Interviewer: The target is the bacterial medium/long-chain acyl-CoA thioesterase YigI: MDALMEMGQQVLAKQPFSTLLGTKLTRFERGEAELQLPLRVELHQQHGFAHGGVLSYLADNALTFAGGSAMQVPVVTSEFKINYLRPALGTRLIARARALHAGRRQAVCHCDIVALTEQGETLVAVAQGTIAAMSNRESE

The starting design is a 64-residue minibinder: MEIKVEKENGKYVAWILIDPDELDGESLLRLDGQGALFVYAEADTPEEAARAVLEKYRRWRRRQ

The predicted pose of the binder on its target:
Amino acid sequence: MDALMEMGQQVLAKQPFSTLLGTKLTRFERGEAELQLPLRVELHQQHGFAHGGVLSYLADNALTFAGGSAMQVPVVTSEFKINYLRPALGTRLIARARALHAGRRQAVCHCDIVALTEQGETLVAVAQGTIAAMSNRESE
Amino acid sequence: MEIKVEKENGKYVAWILIDPDELDGESLLRLDGQGALFVYAEADTPEEAARAVLEKYRRWRRRQ
């Protein structure tokens, strides 16, 4: 197992909500992250598609991992926007994020979310966000 | 605090996971969003990687 992958899996394992959802880190490199989760009935909205909140969570987490690996210091999502493009149908969601820019205080990252179906991958959402470096106790 | 070091692609990566207790109060409030709490560094030897991540961690911790 690659070192960054091991580190990222340790970080993911400390996220109770990610554990609840069954999220897995499947690629982690400097400025790039791939997260997947299985679509269970509990994650559906009333018409059987993945709930938009699950898509937003997955984008948020993937953007943060990509930004954090680019900046190499503790980070948090400052903000992001998501566009829902198509109904998310299939067996799992795959979020692929990359840093577009990384500075000392912030990274800007992009994320594509696809749903895996019998026909392959379908793009269901895109997101962009700002990932911010966190301050220690004495920064002011 | 524990420093971990592993080999990757002919180099070594060292990392430290940051406990939320090390964050200031304003940073703790921001963890309502998604956070990724680690510092890492990479180098040609395990000893260099460990030193680099420790130095990066100490710089992040130092404020005066």

How does it sit?

Designer: The structures and binding effects here may be plausible, but all are computed, not measured. The binder's first two strands cover the target's N-terminal helix. From strand 3, F38 lies against target M7, F28, G68 and S69, and Y40 against target L4, M7, S69 and Q72. In the preceding loop, Q34 and A36 pair backbones with target T77 and V75, while both binder helices meet the target's C-terminal tail.

Interviewer: What does E6M/D21S/D24S/E42V do in the first trial?

Designer: It ranks better and becomes the running best. On binder strand 1, methionine replaces an acid close to target E6 and rests against target D2, A3 and E6. Binder S24 gains a backbone hydrogen bond with target S135, while V42 gives up a salt bridge to target R30. Less charge repulsion may help, but no edit is isolated.

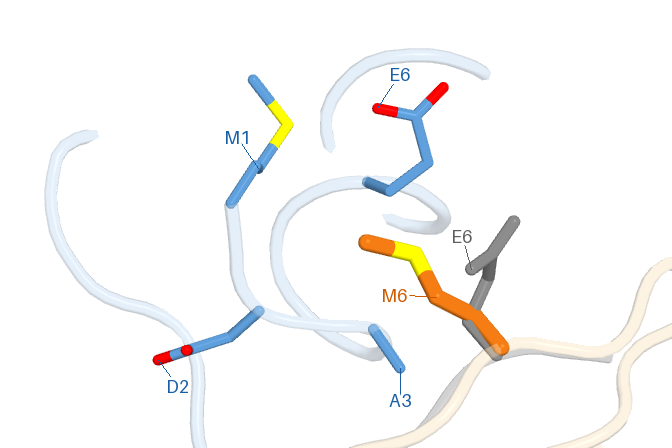
E6M beside target M1, D2, A3 and E6, with the old side chain gray, the new one orange and target residues blue. Throughout, dashed lines are the polar contacts of just the one model drawn; the text goes by what most predictions agree on, which may be fewer bonds.

Interviewer: And R59E?

Designer: That is predicted to be neutral and isn't kept. Neither side chain at this helix 2 position holds a lasting contact with the target, which probably explains why reversing the charge matters so little.

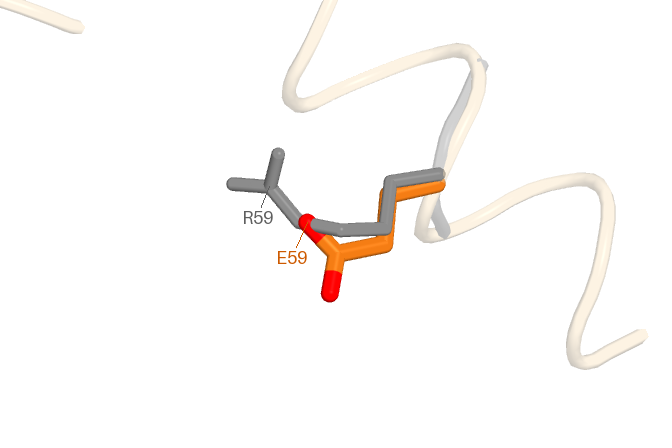
R59E, with no target residue near enough to draw.

Interviewer: How about M6Q/E8H/F38L/R63M?

Designer: It comes out behind in the prediction and is dropped. Binder L38 reaches target M7 and V11 but loses the ring's contacts with target F28, G68 and S69. An underfilled pocket is a plausible cause, though the other edits could contribute.

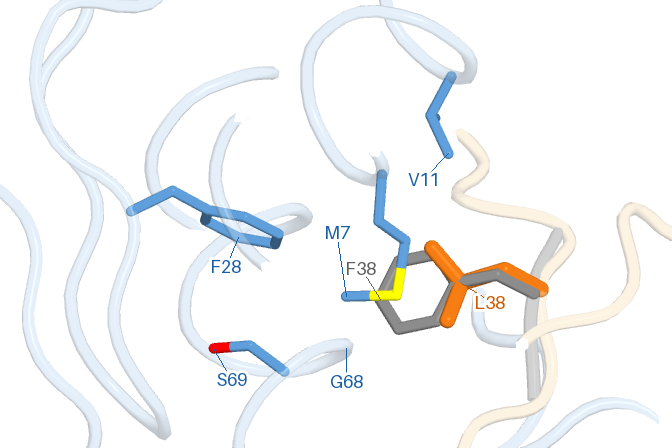
F38L among target M7, V11, F28, G68 and S69.

Interviewer: What happens with Y40E?

Designer: A large predicted loss, so tyrosine stays. The variant cannot be placed reliably on the target. Tyrosine covers target L4 and M7 and hydrogen-bonds to the backbone of target S69; a charged carboxylate presumably suits that partly greasy surface poorly.

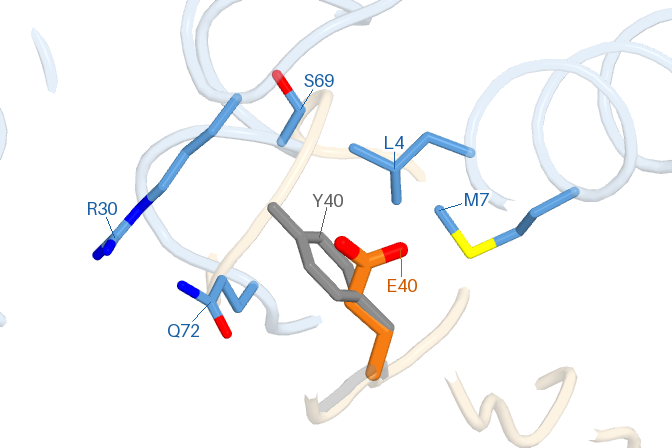
Y40E laid onto the earlier design's pose, near target L4, M7, S69 and Q72.

Interviewer: And W15L/E26N?

Designer: The modelled interaction gets weaker, and neither edit is kept. On binder strand 2, leucine still touches target A3 and M7, but lacks tryptophan's contact with target E6 and hydrogen bond to target Q10. Those losses may outweigh binder N26's new contact with target E138.

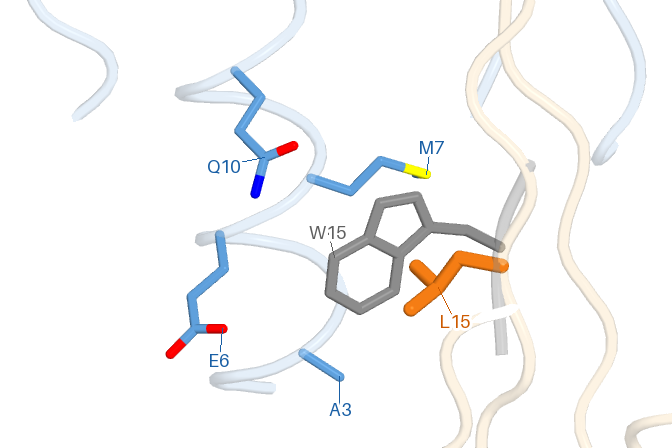
W15L beside target A3, E6, M7 and Q10.

Interviewer: What about G33A/Y40W?

Designer: It ranks about the same, so the running best stands. Binder A33 meets target T77. W40 preserves the hydrogen bond to target S69 and reaches target R30, but binder F38 loses target F28, and binder K56 its bond to target Q72. These changes may cancel.

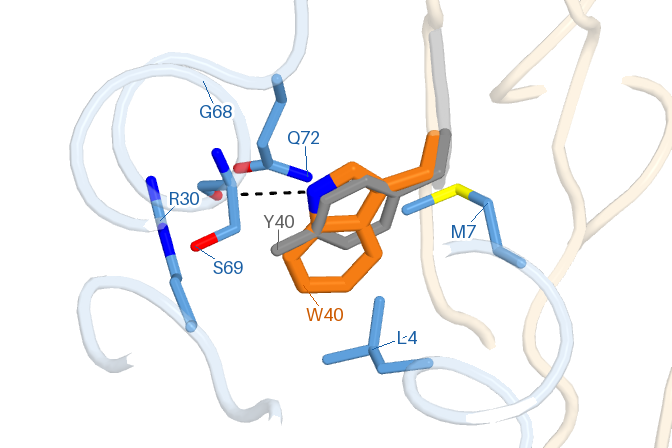
Y40W with target L4, M7, R30, S69 and Q72.

Interviewer: And the pairing A36I/Y40W?

Designer: Level in the prediction, and not adopted. Binder I36 adds packing against target T64 and F65 while keeping its backbone bond. W40 sits much as before, and binder K56 again loses its bond to target Q72. Extra contacts need not improve a design.

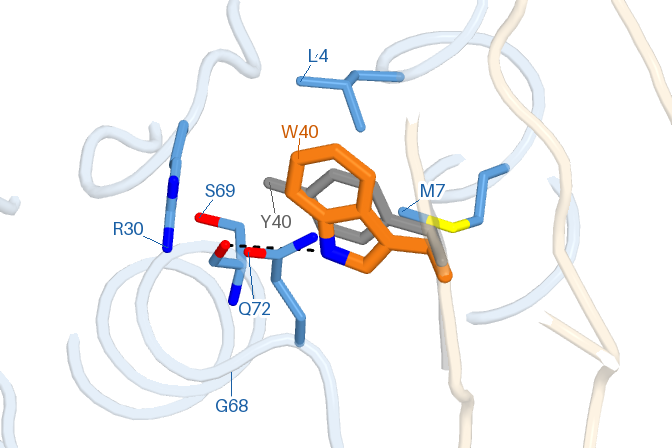
Y40W near target L4, M7, G68, S69 and Q72.

Interviewer: How does M6L/W15Y/G35F/Y40P fare?

Designer: It ranks far worse and is discarded. No dependable bound arrangement emerges, so contacts cannot identify the cause. Proline removes both a ring and a backbone NH from binder strand 3, and phenylalanine might crowd the loop at 35.

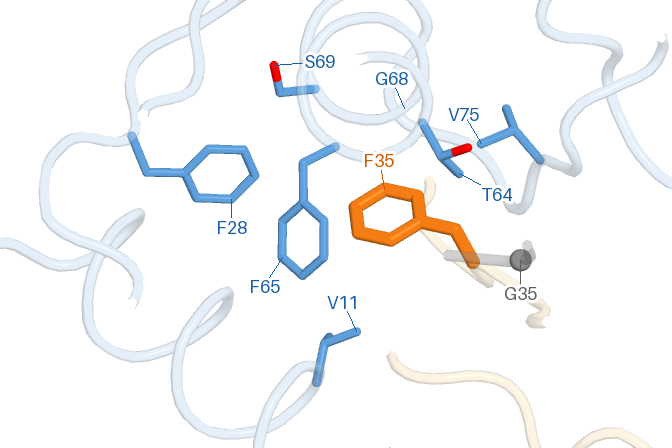
G35F laid onto the earlier design's pose, near target V11, F28, T64, F65 and V75.

Interviewer: What does S27N do?

Designer: The modelled interaction gets stronger, and N27 joins the running best. This helix 1 residue still lies against target M134 but loses serine's hydrogen bond to the backbone of target S135. The contacts don't explain the gain.

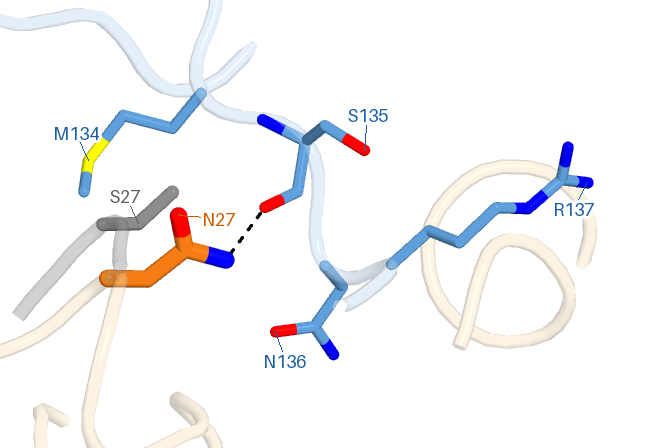
S27N beside target M134, S135, N136 and R137.

Interviewer: And I18V?

Designer: No real predicted change, so isoleucine remains. In this binder loop, valine settles against target P74, which isoleucine only grazes. Both are branched and hydrophobic, and apparently either serves.

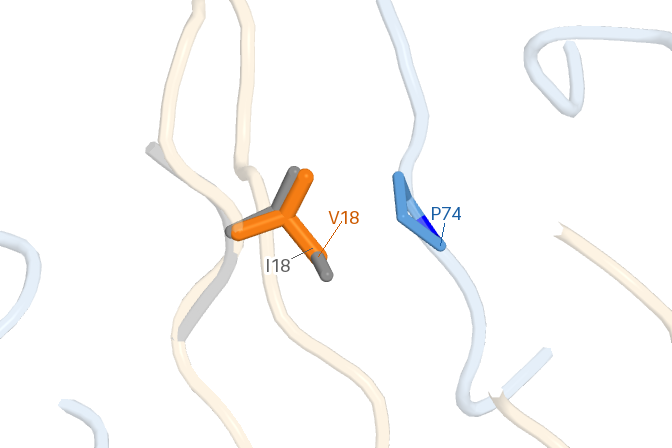
I18V next to target P74.

Interviewer: What about Q34F/G35F/Y40A/K56E?

Designer: It is predicted to be strongly deleterious and isn't retained. Binder F34 adds packing with target Q15 and Y57 but loses the hydrogen bond to target N61, while F35 meets target V76. Binder A40 only brushes target M7, and E56 lets go of target Q72 and V73. The new rings seemingly cannot offset these losses, though the blame can't be apportioned.

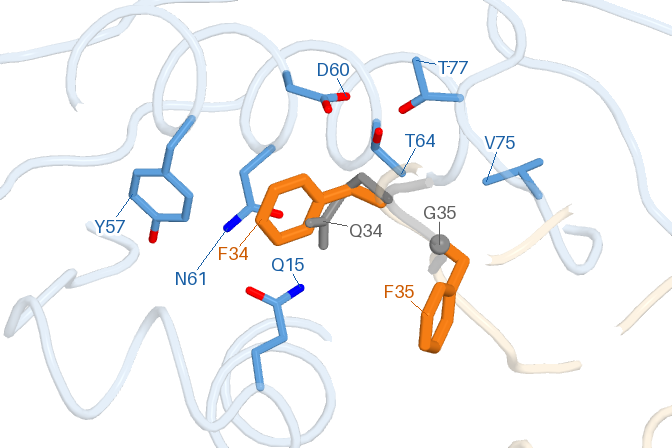
Q34F/G35F among target Q15, Y57, N61, T64 and V75.

Interviewer: And F38S on its own?

Designer: It comes out far behind in the prediction, so F38 stays. Phenylalanine fills the space among target M7, V11, F28, G68 and S69, whereas small, polar serine makes only glancing contacts. That suggests the pocket needs hydrophobic bulk.

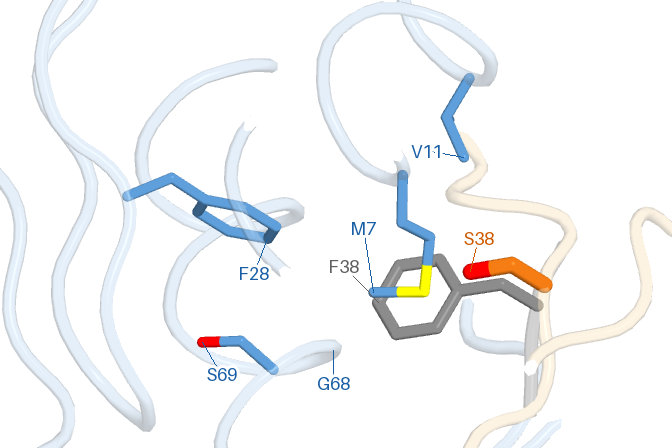
F38S with target M7, V11, F28, G68 and S69.

Interviewer: How does E8S do?

Designer: A predicted gain, and it is carried forward. On binder strand 1, serine keeps the hydrogen bond to target A3's backbone, though not the one to L4's. It also removes a negative charge beside target D2, which is probably worth more than the lost bond.

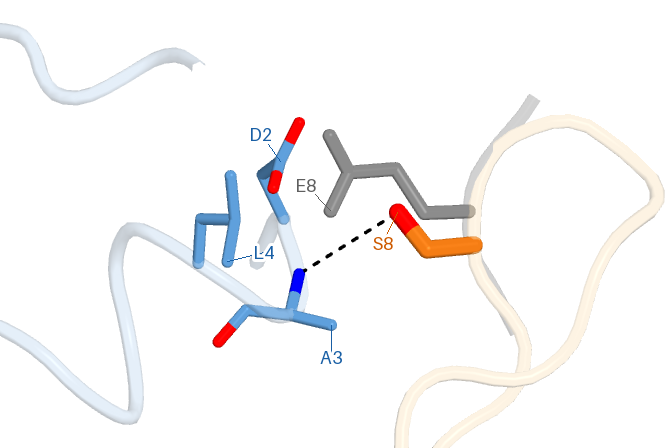
E8S beside target D2, A3 and L4.

Interviewer: And G35A/R63S?

Designer: The pair comes out ahead in the prediction and enters the running best. Binder A35 rests on target V76, which glycine hardly reaches, and neighboring Q34 gains a hydrogen bond to target Q15. On helix 2, S63 adds contact with target S135 and keeps its backbone bond with target N136. Either edit could be responsible.

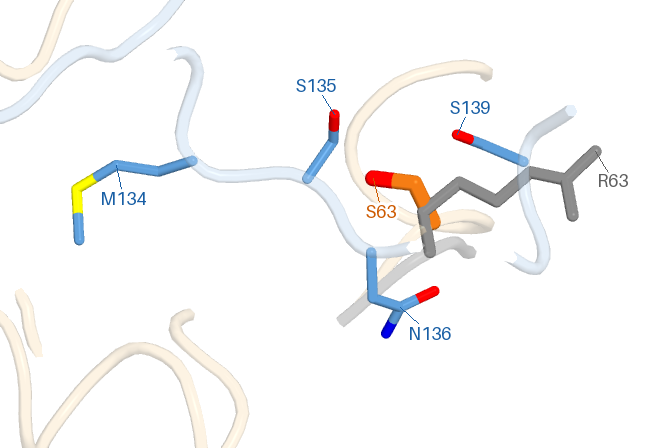
R63S near target M134, S135, N136 and S139.

Interviewer: What happens with R30I in the binder?

Designer: It ranks worse, so arginine stays. From helix 1, arginine leans on target V76, while isoleucine scarcely meets it. Reach seems to matter more here than hydrophobicity.

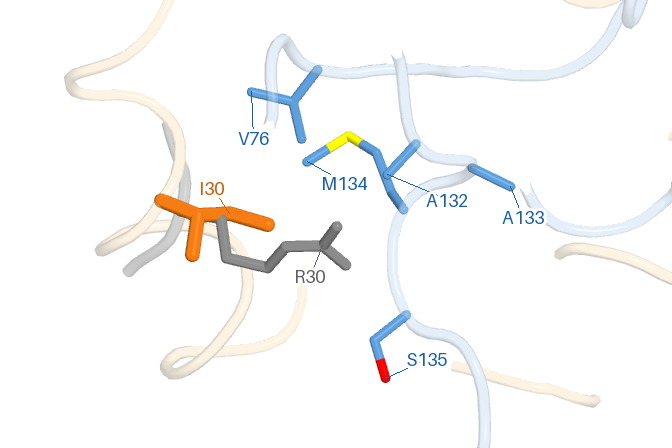
R30I with target V76, A132, A133 and M134.

Interviewer: And Y40H?

Designer: The modelled interaction gets much weaker, and the edit is dropped. Histidine still touches target L4, M7, S69 and Q72, but the hydrogen bond to S69 and the backbone pairing with Q72 both disappear. A ring alone appears insufficient.

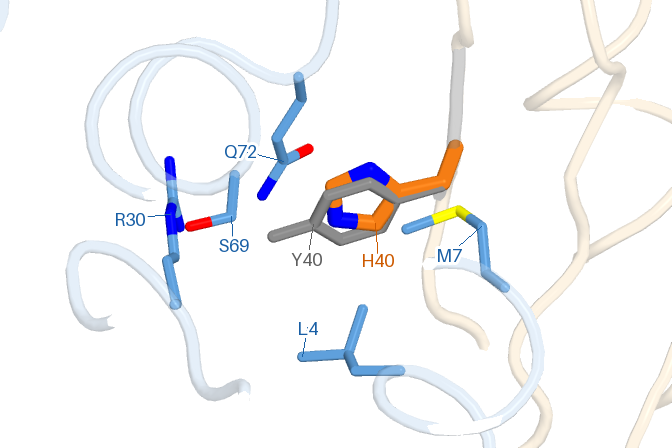
Y40H among target L4, M7, S69 and Q72.

Interviewer: What about Y40V?

Designer: A predicted loss, milder than histidine's, and Y40 remains. Valine loses target L4 and S69, while binder F38 loses target F28 and binder K56 its bond to target Q72. Unlike histidine, though, valine preserves the backbone pairing with Q72, which may limit the damage.

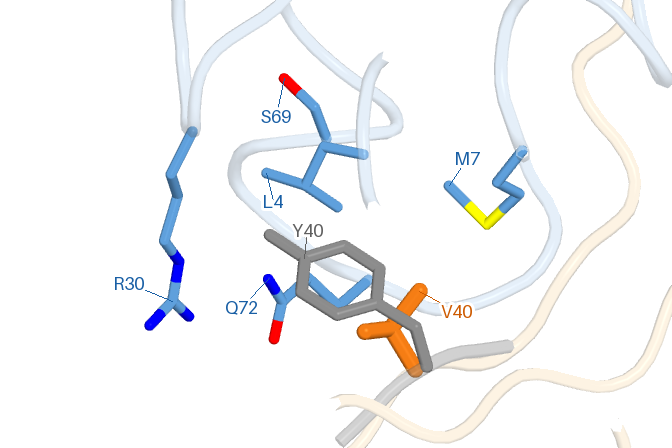
Y40V among target L4, M7, S69 and Q72.

Interviewer: How does M6E/S8E/Q34D/A36P fare?

Designer: It ranks far worse and is set aside. Acids return beside target E6 and D2. Binder D34 loses glutamine's hydrogen bonds to target Q15, N61 and T77, and P36, lacking a backbone NH, no longer pairs with target V75. Repulsion and lost loop pairing probably both contribute.

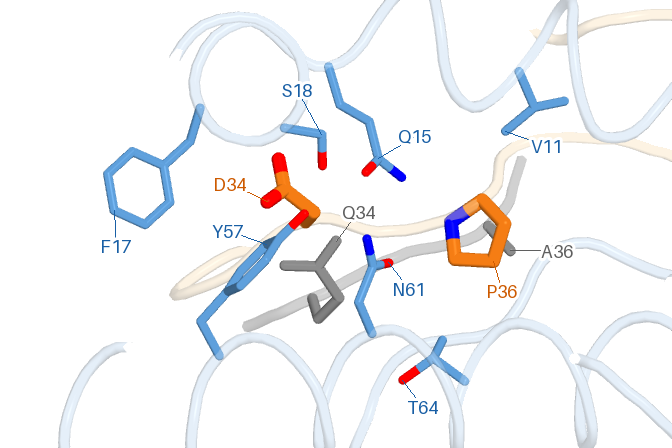
Q34D/A36P near target V11, Q15, Y57, N61 and T64.

Interviewer: And V13I/L31M/F38H/V39Q?

Designer: A large predicted loss, so none is kept. Where this variant sits is too uncertain to describe. Binder F38 and V39 normally cover the target's F28 pocket and P74, so making both more polar is a likely cause, but the other edits aren't cleared.

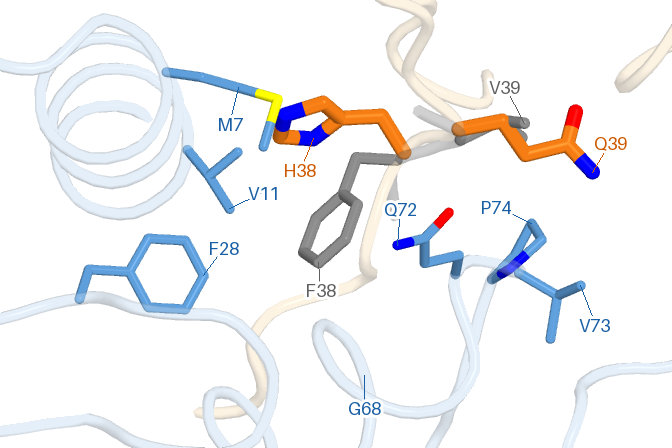
F38H/V39Q laid beside target M7, V11, F28, Q72 and P74.

Interviewer: Which design is best overall?

Designer: The one carrying E6M/E8S/D21S/D24S/S27N/G35A/E42V/R63S. It ranks far better than the start, and its interface is predicted with confidence.

Its sequence is: MEIKVMKSNGKYVAWILIDPSELSGENLLRLDGQAALFVYAVADTPEEAARAVLEKYRRWRRSQ

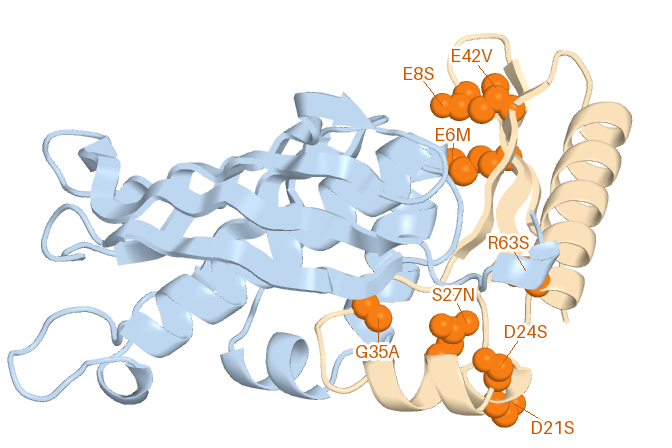
The whole final complex, with the target pale blue, the binder pale orange and side chains that differ from the start as orange spheres.

Interviewer: What does this target want from a binder?

Designer: The predictions favor two aromatic anchors on binder strand 3: phenylalanine at 38 for the pocket around target M7, V11 and F28, and tyrosine at 40 to cover target L4 and M7 while bonding to S69's backbone. Tryptophan looks tolerable at 40, though it appears only in paired edits.

Facing the target's acidic D2 and E6, they favor uncharged residues, with serine at binder position 8 and, less directly, methionine at 6. On helix 1, they prefer asparagine at 27 and long-reaching arginine at 30. Combined edits also point to keeping binder W15 for target Q10, and a loop with glutamine at 34, alanine at 35 and its backbone paired to target V75 and T77.

They disfavor small or strongly polar replacements for either anchor, acids facing the target's N-terminus and, judging only from combined edits, proline where the binder's backbone pairs with the target.